Researcher: The target is a restriction endonuclease type IV Mrr domain-containing protein from a Thermoprotei archaeon, possibly just one domain of it.

Target sequence: MSIEVAKKVRFFLERKGFNVSSPGFLKGSSGVEHNFDIVAVKRNRMLCIDIQKNDPYIDCLSAYLKAVDISEKKVIFVCRKEVQNLIPRDILDHLDLILYSDTENLLEKLNEKIQ

Starting minibinder: MSNKELLKRLKSLLSAIRKLLKSKSDSGDDEEKEALEFIIEALERMIKFLENGDPKGISVDDIDDYLEVLARFIKR

Co-folded model of the target and the binder:
Amino acid sequence: MSIEVAKKVRFFLERKGFNVSSPGFLKGSSGVEHNFDIVAVKRNRMLCIDIQKNDPYIDCLSAYLKAVDISEKKVIFVCRKEVQNLIPRDILDHLDLILYSDTENLLEKLNEKIQ
Amino acid sequence: MSNKELLKRLKSLLSAIRKLLKSKSDSGDDEEKEALEFIIEALERMIKFLENGDPKGISVDDIDDYLEVLARFIKR
């Protein structure tokens, strides 16, 4: 299901005019080159998107550390609604969450963020 | 880096974060303590998955990168 979600997010962003890399890469201040599920670029907008795959703690920590290392951009972490209760505020300050129940709900929220 | 070396590094990092959490318990900064507890939980899960051989999509190269970033975070 998470693979299907990533494909639908990619397709959606391509239809909105973004140039999409899946996976996409961005070098952090540490020198580490970070892998994102999706990096989408349109004019002066860049979206770095990680989608929850397996363990919510590990996946969220990964997204958080990337966000901290990139510092100037928020990483969008796409996750199931129940994951929200696990994420402390200090971590939330570095992430941009999309909480979804189904693909349509996810794309609606993503559309609001790209406006 | 081998899984054995990665586990040793993960356990060392976990110990350092637990000590940091313990030193912070007197300060009363609940938000920082919650963040450290979350990191501890994630590291414990990484160790458990690697020790059990569970294929949770954990890449040795990816974890090494995470640990480098996390080590810098701890030095603050």

Modeller: Every structure and binding outcome here comes from prediction, not measurement.

Researcher: What happens with Glu34 to Gln and Arg45 to Ala in the binder?

Modeller: The design scores far below the starting sequence, our reference, and has no reliable pose. On the binder's second helix, Arg45 forms a salt bridge with target Asp55 and rests against target Tyr57 and Ile58. Alanine is too short to replace those contacts, which probably matters more than changing Glu34, a residue that only grazes target Pro88.

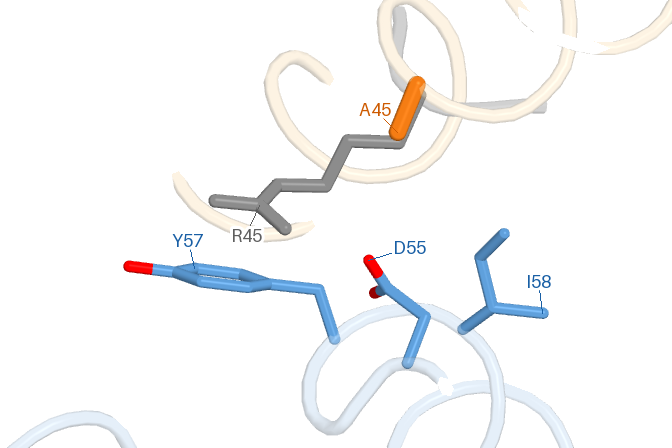
Arg45 to Ala on the reference pose near target Asp55, Tyr57 and Ile58, with the old side chain gray, the new one orange and target residues blue. The close-ups each come from a single predicted structure, whose polar contacts are dashed; the discussion ignores those that don't recur across predictions.

Researcher: And Glu34 to Tyr, Arg45 to Ile, Leu70 to Val and Arg72 to Leu?

Modeller: Together they are predicted to impair binding severely, leaving the placement uncertain. Isoleucine offers target Asp55 no polar partner. On the binder's third helix, valine shortens the reach toward target Leu65, and leucine cannot make Arg72's hydrogen bond to the backbone of target Ser30. Any of these could contribute.

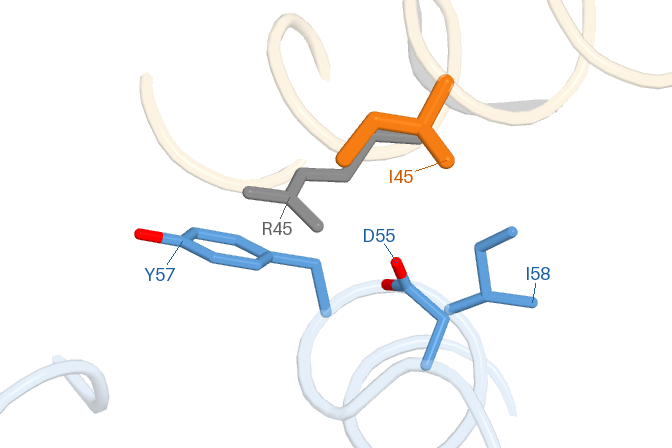
Arg45 to Ile, overlaid on the reference pose beside target Asp55, Tyr57 and Ile58.

Researcher: What about Arg45 to Phe with Phe49 to Lys?

Modeller: That pair scores far below the reference, with no convincing complex. Both binder positions lie against target Asp55 and Ile58. Lysine might in principle pair with the aspartate, but moving the charge along the helix sacrifices both the original salt bridge and Phe49's broad hydrophobic face.

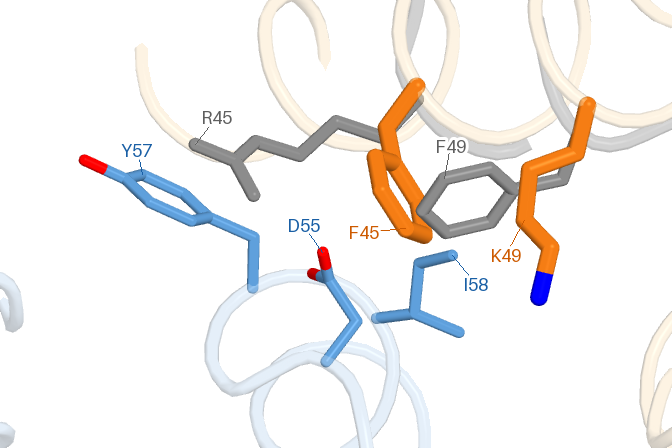
Arg45 to Phe and Phe49 to Lys on the reference pose, with target Asp55, Tyr57 and Ile58.

Researcher: How do Ala35 to Leu and Tyr66 to Asp fare?

Modeller: This design scores above the reference and replaces it, so both mutations carry forward. Binder Ala35 only skims target Pro88, Asp90 and Ile91, whereas leucine reaches far enough to pack against target Tyr64, Asp90 and Ile91. Binder Asp66 keeps tyrosine's hydrogen bond and packing with target Ser62. Filling space at position 35 is a plausible explanation, though neither mutation appears alone.

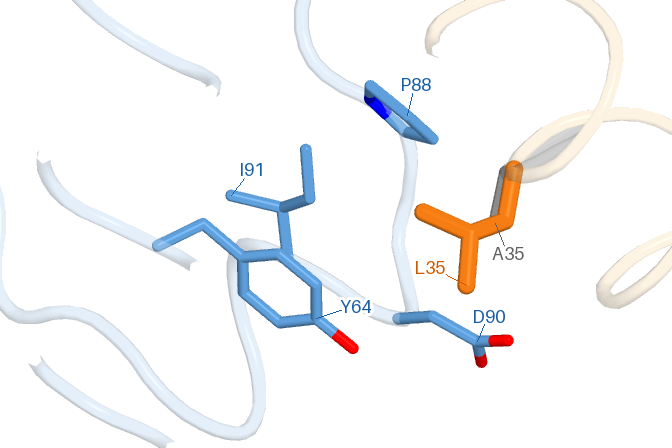
Ala35 to Leu among target Tyr64, Pro88, Asp90 and Ile91.

Researcher: From there, what about Glu34 to Asp, Ala42 to Ser, Arg45 to Lys and Asp66 to Gly?

Modeller: Predicted binding is greatly impaired, and no dependable pose emerges. Serine puts a hydroxyl where binder Ala42 sits against target Tyr57 and Leu61, and glycine removes the side chain bonding to target Ser62. Aspartate shortens binder Glu34, which now rests on target Pro88. Lysine preserves the charge facing target Asp55, but that is not enough in this combination.

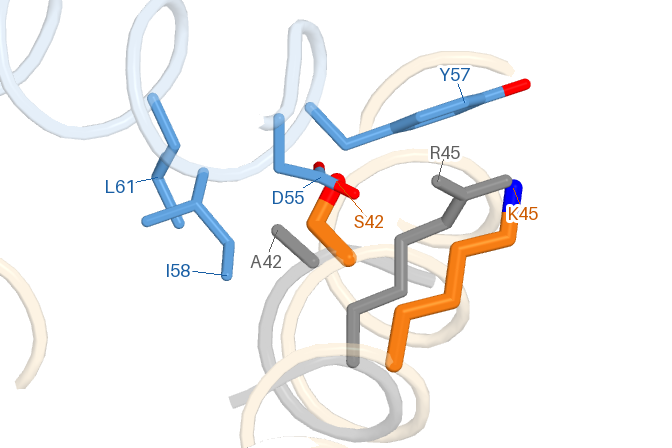
Ala42 to Ser and Arg45 to Lys, placed on the reference pose near target Asp55, Tyr57, Ile58 and Leu61.

Researcher: What do Glu31 to Pro and Lys56 to His do?

Modeller: The design scores about level with the reference, which stays. Both are binder loop positions. Proline gives up Glu31's salt bridge with target Arg89, but also removes a negative charge near target Asp90, and binder Asp29 takes over the bridge. Histidine only brushes target Asn54, losing Lys56's backbone hydrogen bond. These loop contacts appear replaceable or dispensable.

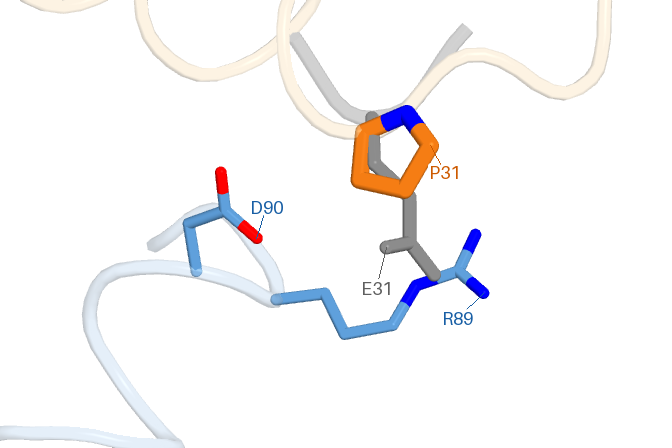
Glu31 to Pro beside target Arg89 and Asp90.

Researcher: Consider Glu31 to Gln, Ile39 to Val, Asp66 to Arg and Leu70 to His.

Modeller: The result falls far below the reference, without a trustworthy pose. Valine trims the binder's contact with target Leu61, and histidine brings a polar ring to target Leu65. Arginine reverses the charge beside target Ser62, close to target Lys66. Since position 31 tolerates proline, I suspect these helix mutations more than the glutamine.

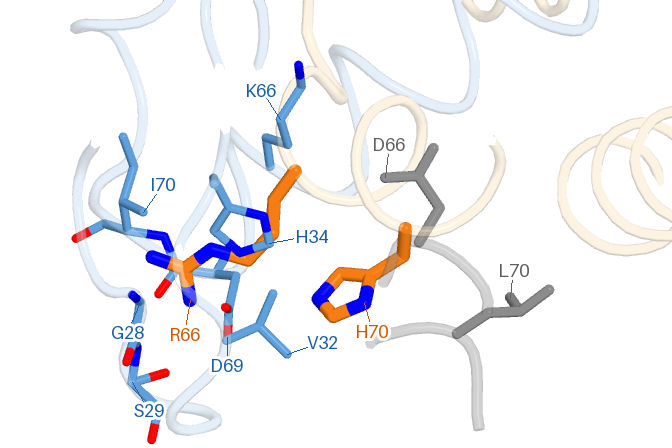
Asp66 to Arg and Leu70 to His on the reference pose, with target residues including Val32, His34, Lys66 and Asp69.

Researcher: Next, Glu34 to Ile, Gly57 to Thr, Glu68 to Ile and Val69 to Lys?

Modeller: They are predicted to impair binding heavily, and the docking becomes uncertain. Binder Val69 nestles against target Leu65 and Asp69; lysine could complement the acid but may suit the leucine poorly. The isoleucines replace acids resting on target Pro88 and Val32, while threonine may restrict the binder's loop. Their effects cannot be separated.

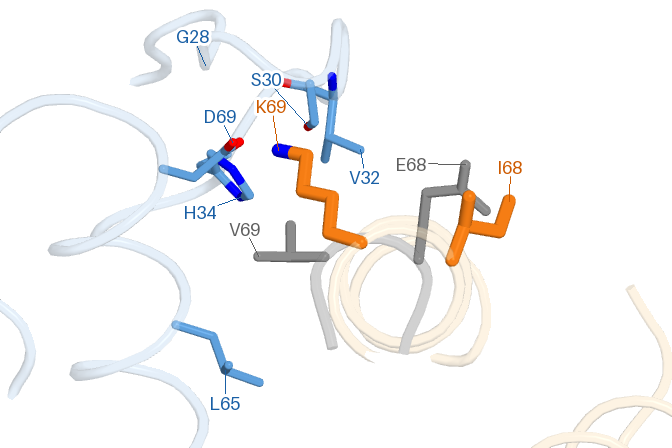
Val69 to Lys and Glu68 to Ile on the reference pose, with target residues including Val32, Leu65 and Asp69.

Researcher: And Glu31 to Leu with Phe73 to Gln?

Modeller: This scores far below the reference and yields no reliable complex. The contacts explain little: binder Glu31's bridge to target Arg89 seems replaceable, and binder Phe73 hardly meets target Tyr64. The phenylalanine might instead support the binder's own fold.

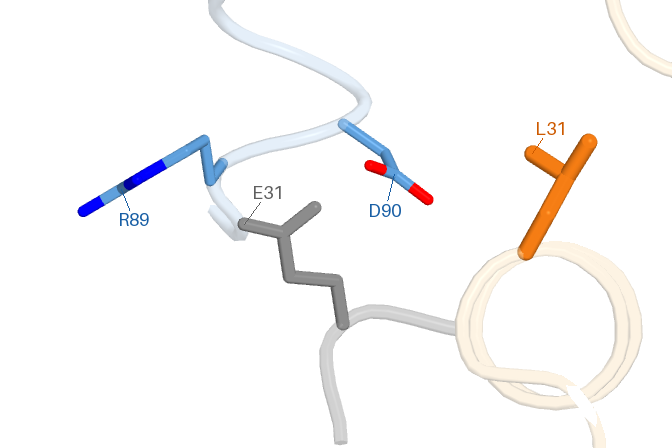
Glu31 to Leu, superimposed on the reference pose near target Arg89 and Asp90.

Researcher: What comes of Leu35 to Val and Val69 to Thr?

Modeller: A large drop below the reference, with the pose unresolved. Valine has less reach toward target Tyr64 and Ile91, while threonine swaps a methyl for a hydroxyl beside target Leu65. Both also favor helices less than the residues they replace, so packing and helix stability could each suffer.

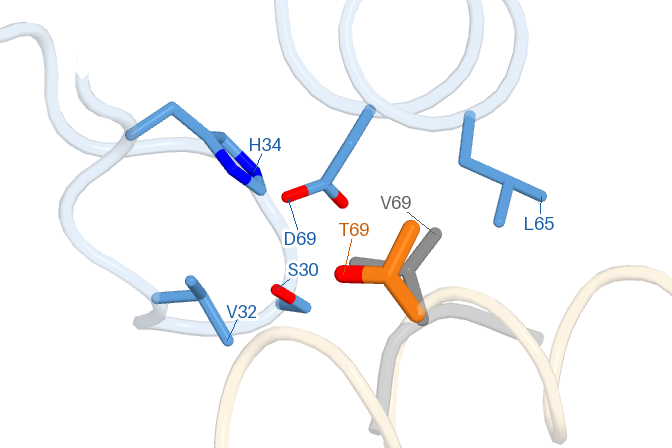
Val69 to Thr on the reference pose, near target Ser30, Val32, His34, Leu65 and Asp69.

Researcher: How about Leu35 to Ala and Arg72 to Lys?

Modeller: The pair is predicted to impair binding sharply, with no credible placement. Alanine withdraws the leucine's packing against target Tyr64, Asp90 and Ile91. Yet the starting design docks with Ala35, so lysine's different fit against target Ser30, or the absence of binder Tyr66, may also matter.

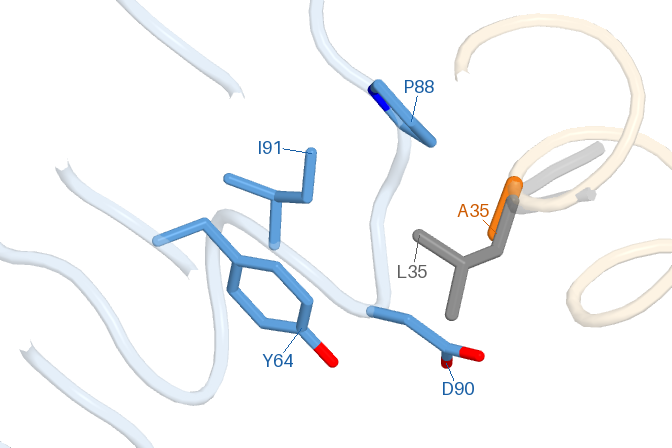
Leu35 to Ala on the reference pose, with target Tyr64, Pro88, Asp90 and Ile91.

Researcher: What about Leu36 to Val, Glu41 to Ile, Arg45 to His and Asp65 to Gly?

Modeller: These are predicted to improve binding, and all four enter the new reference. Binder His45 trades the salt bridge for a hydrogen bond to target Asp55 and still packs against that residue, Tyr57 and Ile58. Binder Ile41 gives target Tyr57 a hydrophobic neighbor in place of an acid.

Binder Gly65 nearly loses touch with target Val32, position 36 has no consistent target contact either way, and binder Glu31 no longer sits near target Asp90's like charge. Better packing around target Tyr57 is a reasonable inference, but no single mutation can take the credit.

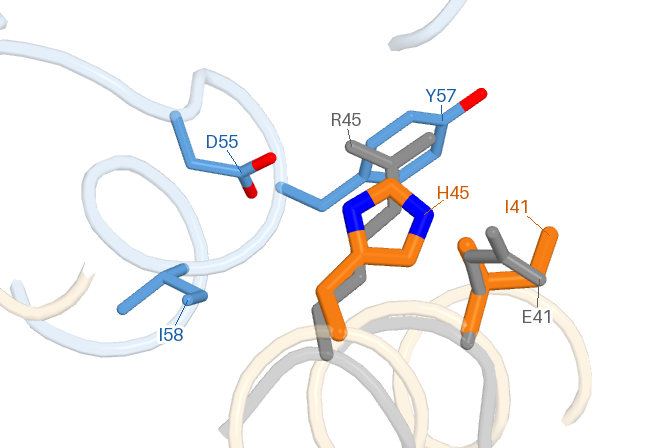
Arg45 to His and Glu41 to Ile beside target Asp55, Tyr57 and Ile58.

Researcher: On that reference, what do Glu31 to Asp and Phe73 to Leu give?

Modeller: The design scores below it. Binder Glu31 has no lasting target contact by now, whereas aspartate sits near target Asp90 and may be repelled. Binder Leu73 packs against target Val68 instead of grazing target Tyr64, but that new contact brings no net gain.

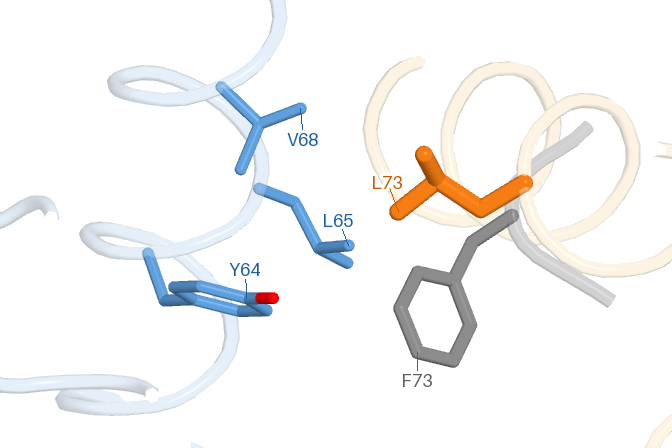
Phe73 to Leu near target Tyr64, Leu65 and Val68.

Researcher: And Ser15 to Asn with Phe73 to Leu?

Modeller: This also scores below the reference. Position 15, on the binder's first helix, makes no regular target contact with either residue. Binder Leu73 again meets target Val68, and binder Arg72 regains its hydrogen bond to target Ser30's backbone, but binder Glu31 approaches target Asp90. Both Leu73 designs thus share a possible repulsion as well as the lost aromatic ring, and either could be responsible.

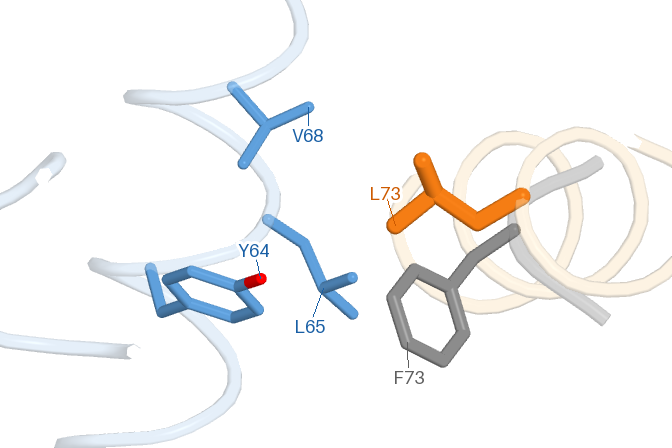
Phe73 to Leu, shown with target Tyr64, Leu65 and Val68.

Researcher: What happens with Ile41 to Val, Ala42 to Asn, Phe49 to Lys and Val60 to Glu?

Modeller: The design lands far below the reference and lacks a dependable pose. Asparagine may crowd Ala42's spot against target Tyr57 and Leu61, valine offers that tyrosine less surface, and lysine again removes the ring covering target Ile58. Binder Val60 has no persistent target contact, so any effect there may be indirect.

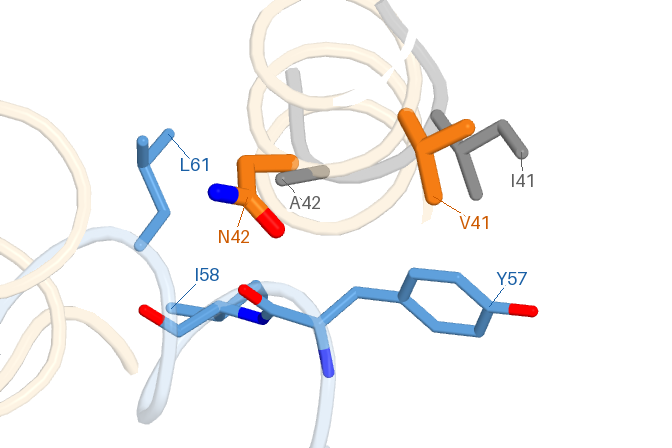
Ala42 to Asn and Ile41 to Val on the reference pose, near target Tyr57, Ile58 and Leu61.

Researcher: Take Leu35 to Arg, Ile58 to Thr, Val69 to Arg and Leu70 to Asp.

Modeller: Binding is predicted to be badly impaired, with no clear docking. The arginines could in principle pair with target Asp90 and Asp69, but these mutations put charges where the binder covers target Tyr64, Ile91 and Leu65. Losing that hydrophobic packing probably outweighs any attraction. The binder's Ile58 only grazes the target's Ile58.

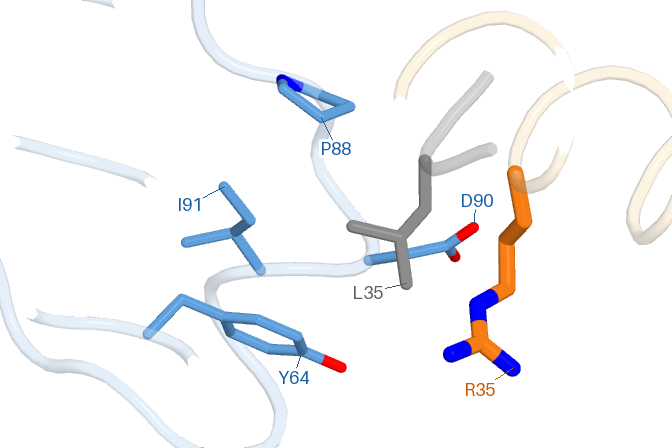
Leu35 to Arg, overlaid on the reference pose with target Tyr64, Pro88, Asp90 and Ile91.

Researcher: And Leu35 to Phe, Ala42 to His, Val69 to Ala and Arg72 to Asn?

Modeller: That design scores far below the reference, and its pose is unreliable. The new rings may be too bulky, phenylalanine between target Tyr64 and Ile91, and histidine against target Tyr57 and Leu61. Alanine and asparagine shorten side chains that reach target Leu65 and Ser30. Crowding and gaps could both contribute.

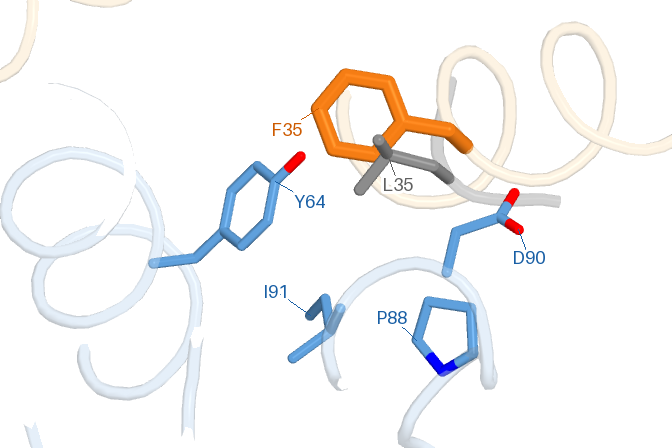
Leu35 to Phe on the reference pose among target Tyr64, Pro88, Asp90 and Ile91.

Researcher: Which design is best overall?

Modeller: The one combining Ala35 to Leu, Leu36 to Val, Glu41 to Ile, Arg45 to His, Asp65 to Gly and Tyr66 to Asp. It scores far above the start, with a confidently predicted interface.

Its sequence is: MSNKELLKRLKSLLSAIRKLLKSKSDSGDDEEKELVEFIIIALEHMIKFLENGDPKGISVDDIDGDLEVLARFIKR

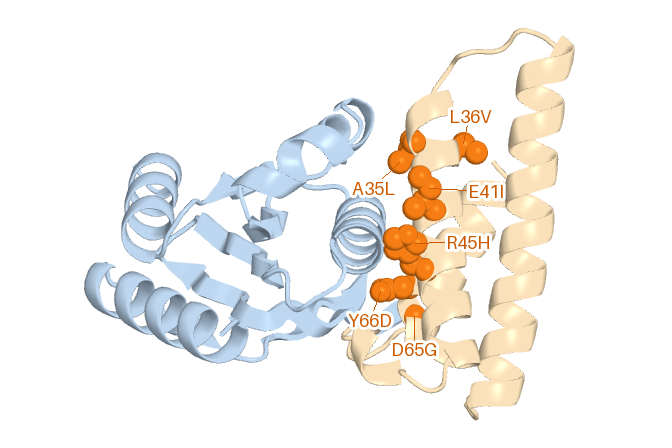
The final complex, with the target pale blue, the binder pale orange and side chains that differ from the start as orange spheres.

Researcher: What does this target want from a binder?

Modeller: The predictions favor hydrophobic cover from the binder's second helix. Binder Phe38, never mutated here, lies against target Tyr57, Cys60, Leu61, Leu86, Pro88 and Ile91. Around it, they favor leucine at 35 for target Tyr64 and Ile91, and Ile39, Ile41 and a small Ala42 for target Tyr57 and Leu61. Binder Met46 and Phe49 cover target Ile58, while position 45 suits a residue that both packs and bonds to target Asp55, as histidine or arginine does.

On the third helix, they favor a hydrogen-bonding side chain at 66 for target Ser62, nonpolar Val69 and Leu70 for target Leu65, and keeping Glu68 and Arg72 against target Val32 and Ser30, along with Phe73.

They disfavor charged or polar replacements in the hydrophobic contacts, enlarging Ala42, shrinking Leu35 or Val69, and possibly an acid close to target Asp90. Since the mutations all come in groups, these preferences are inferences from combinations.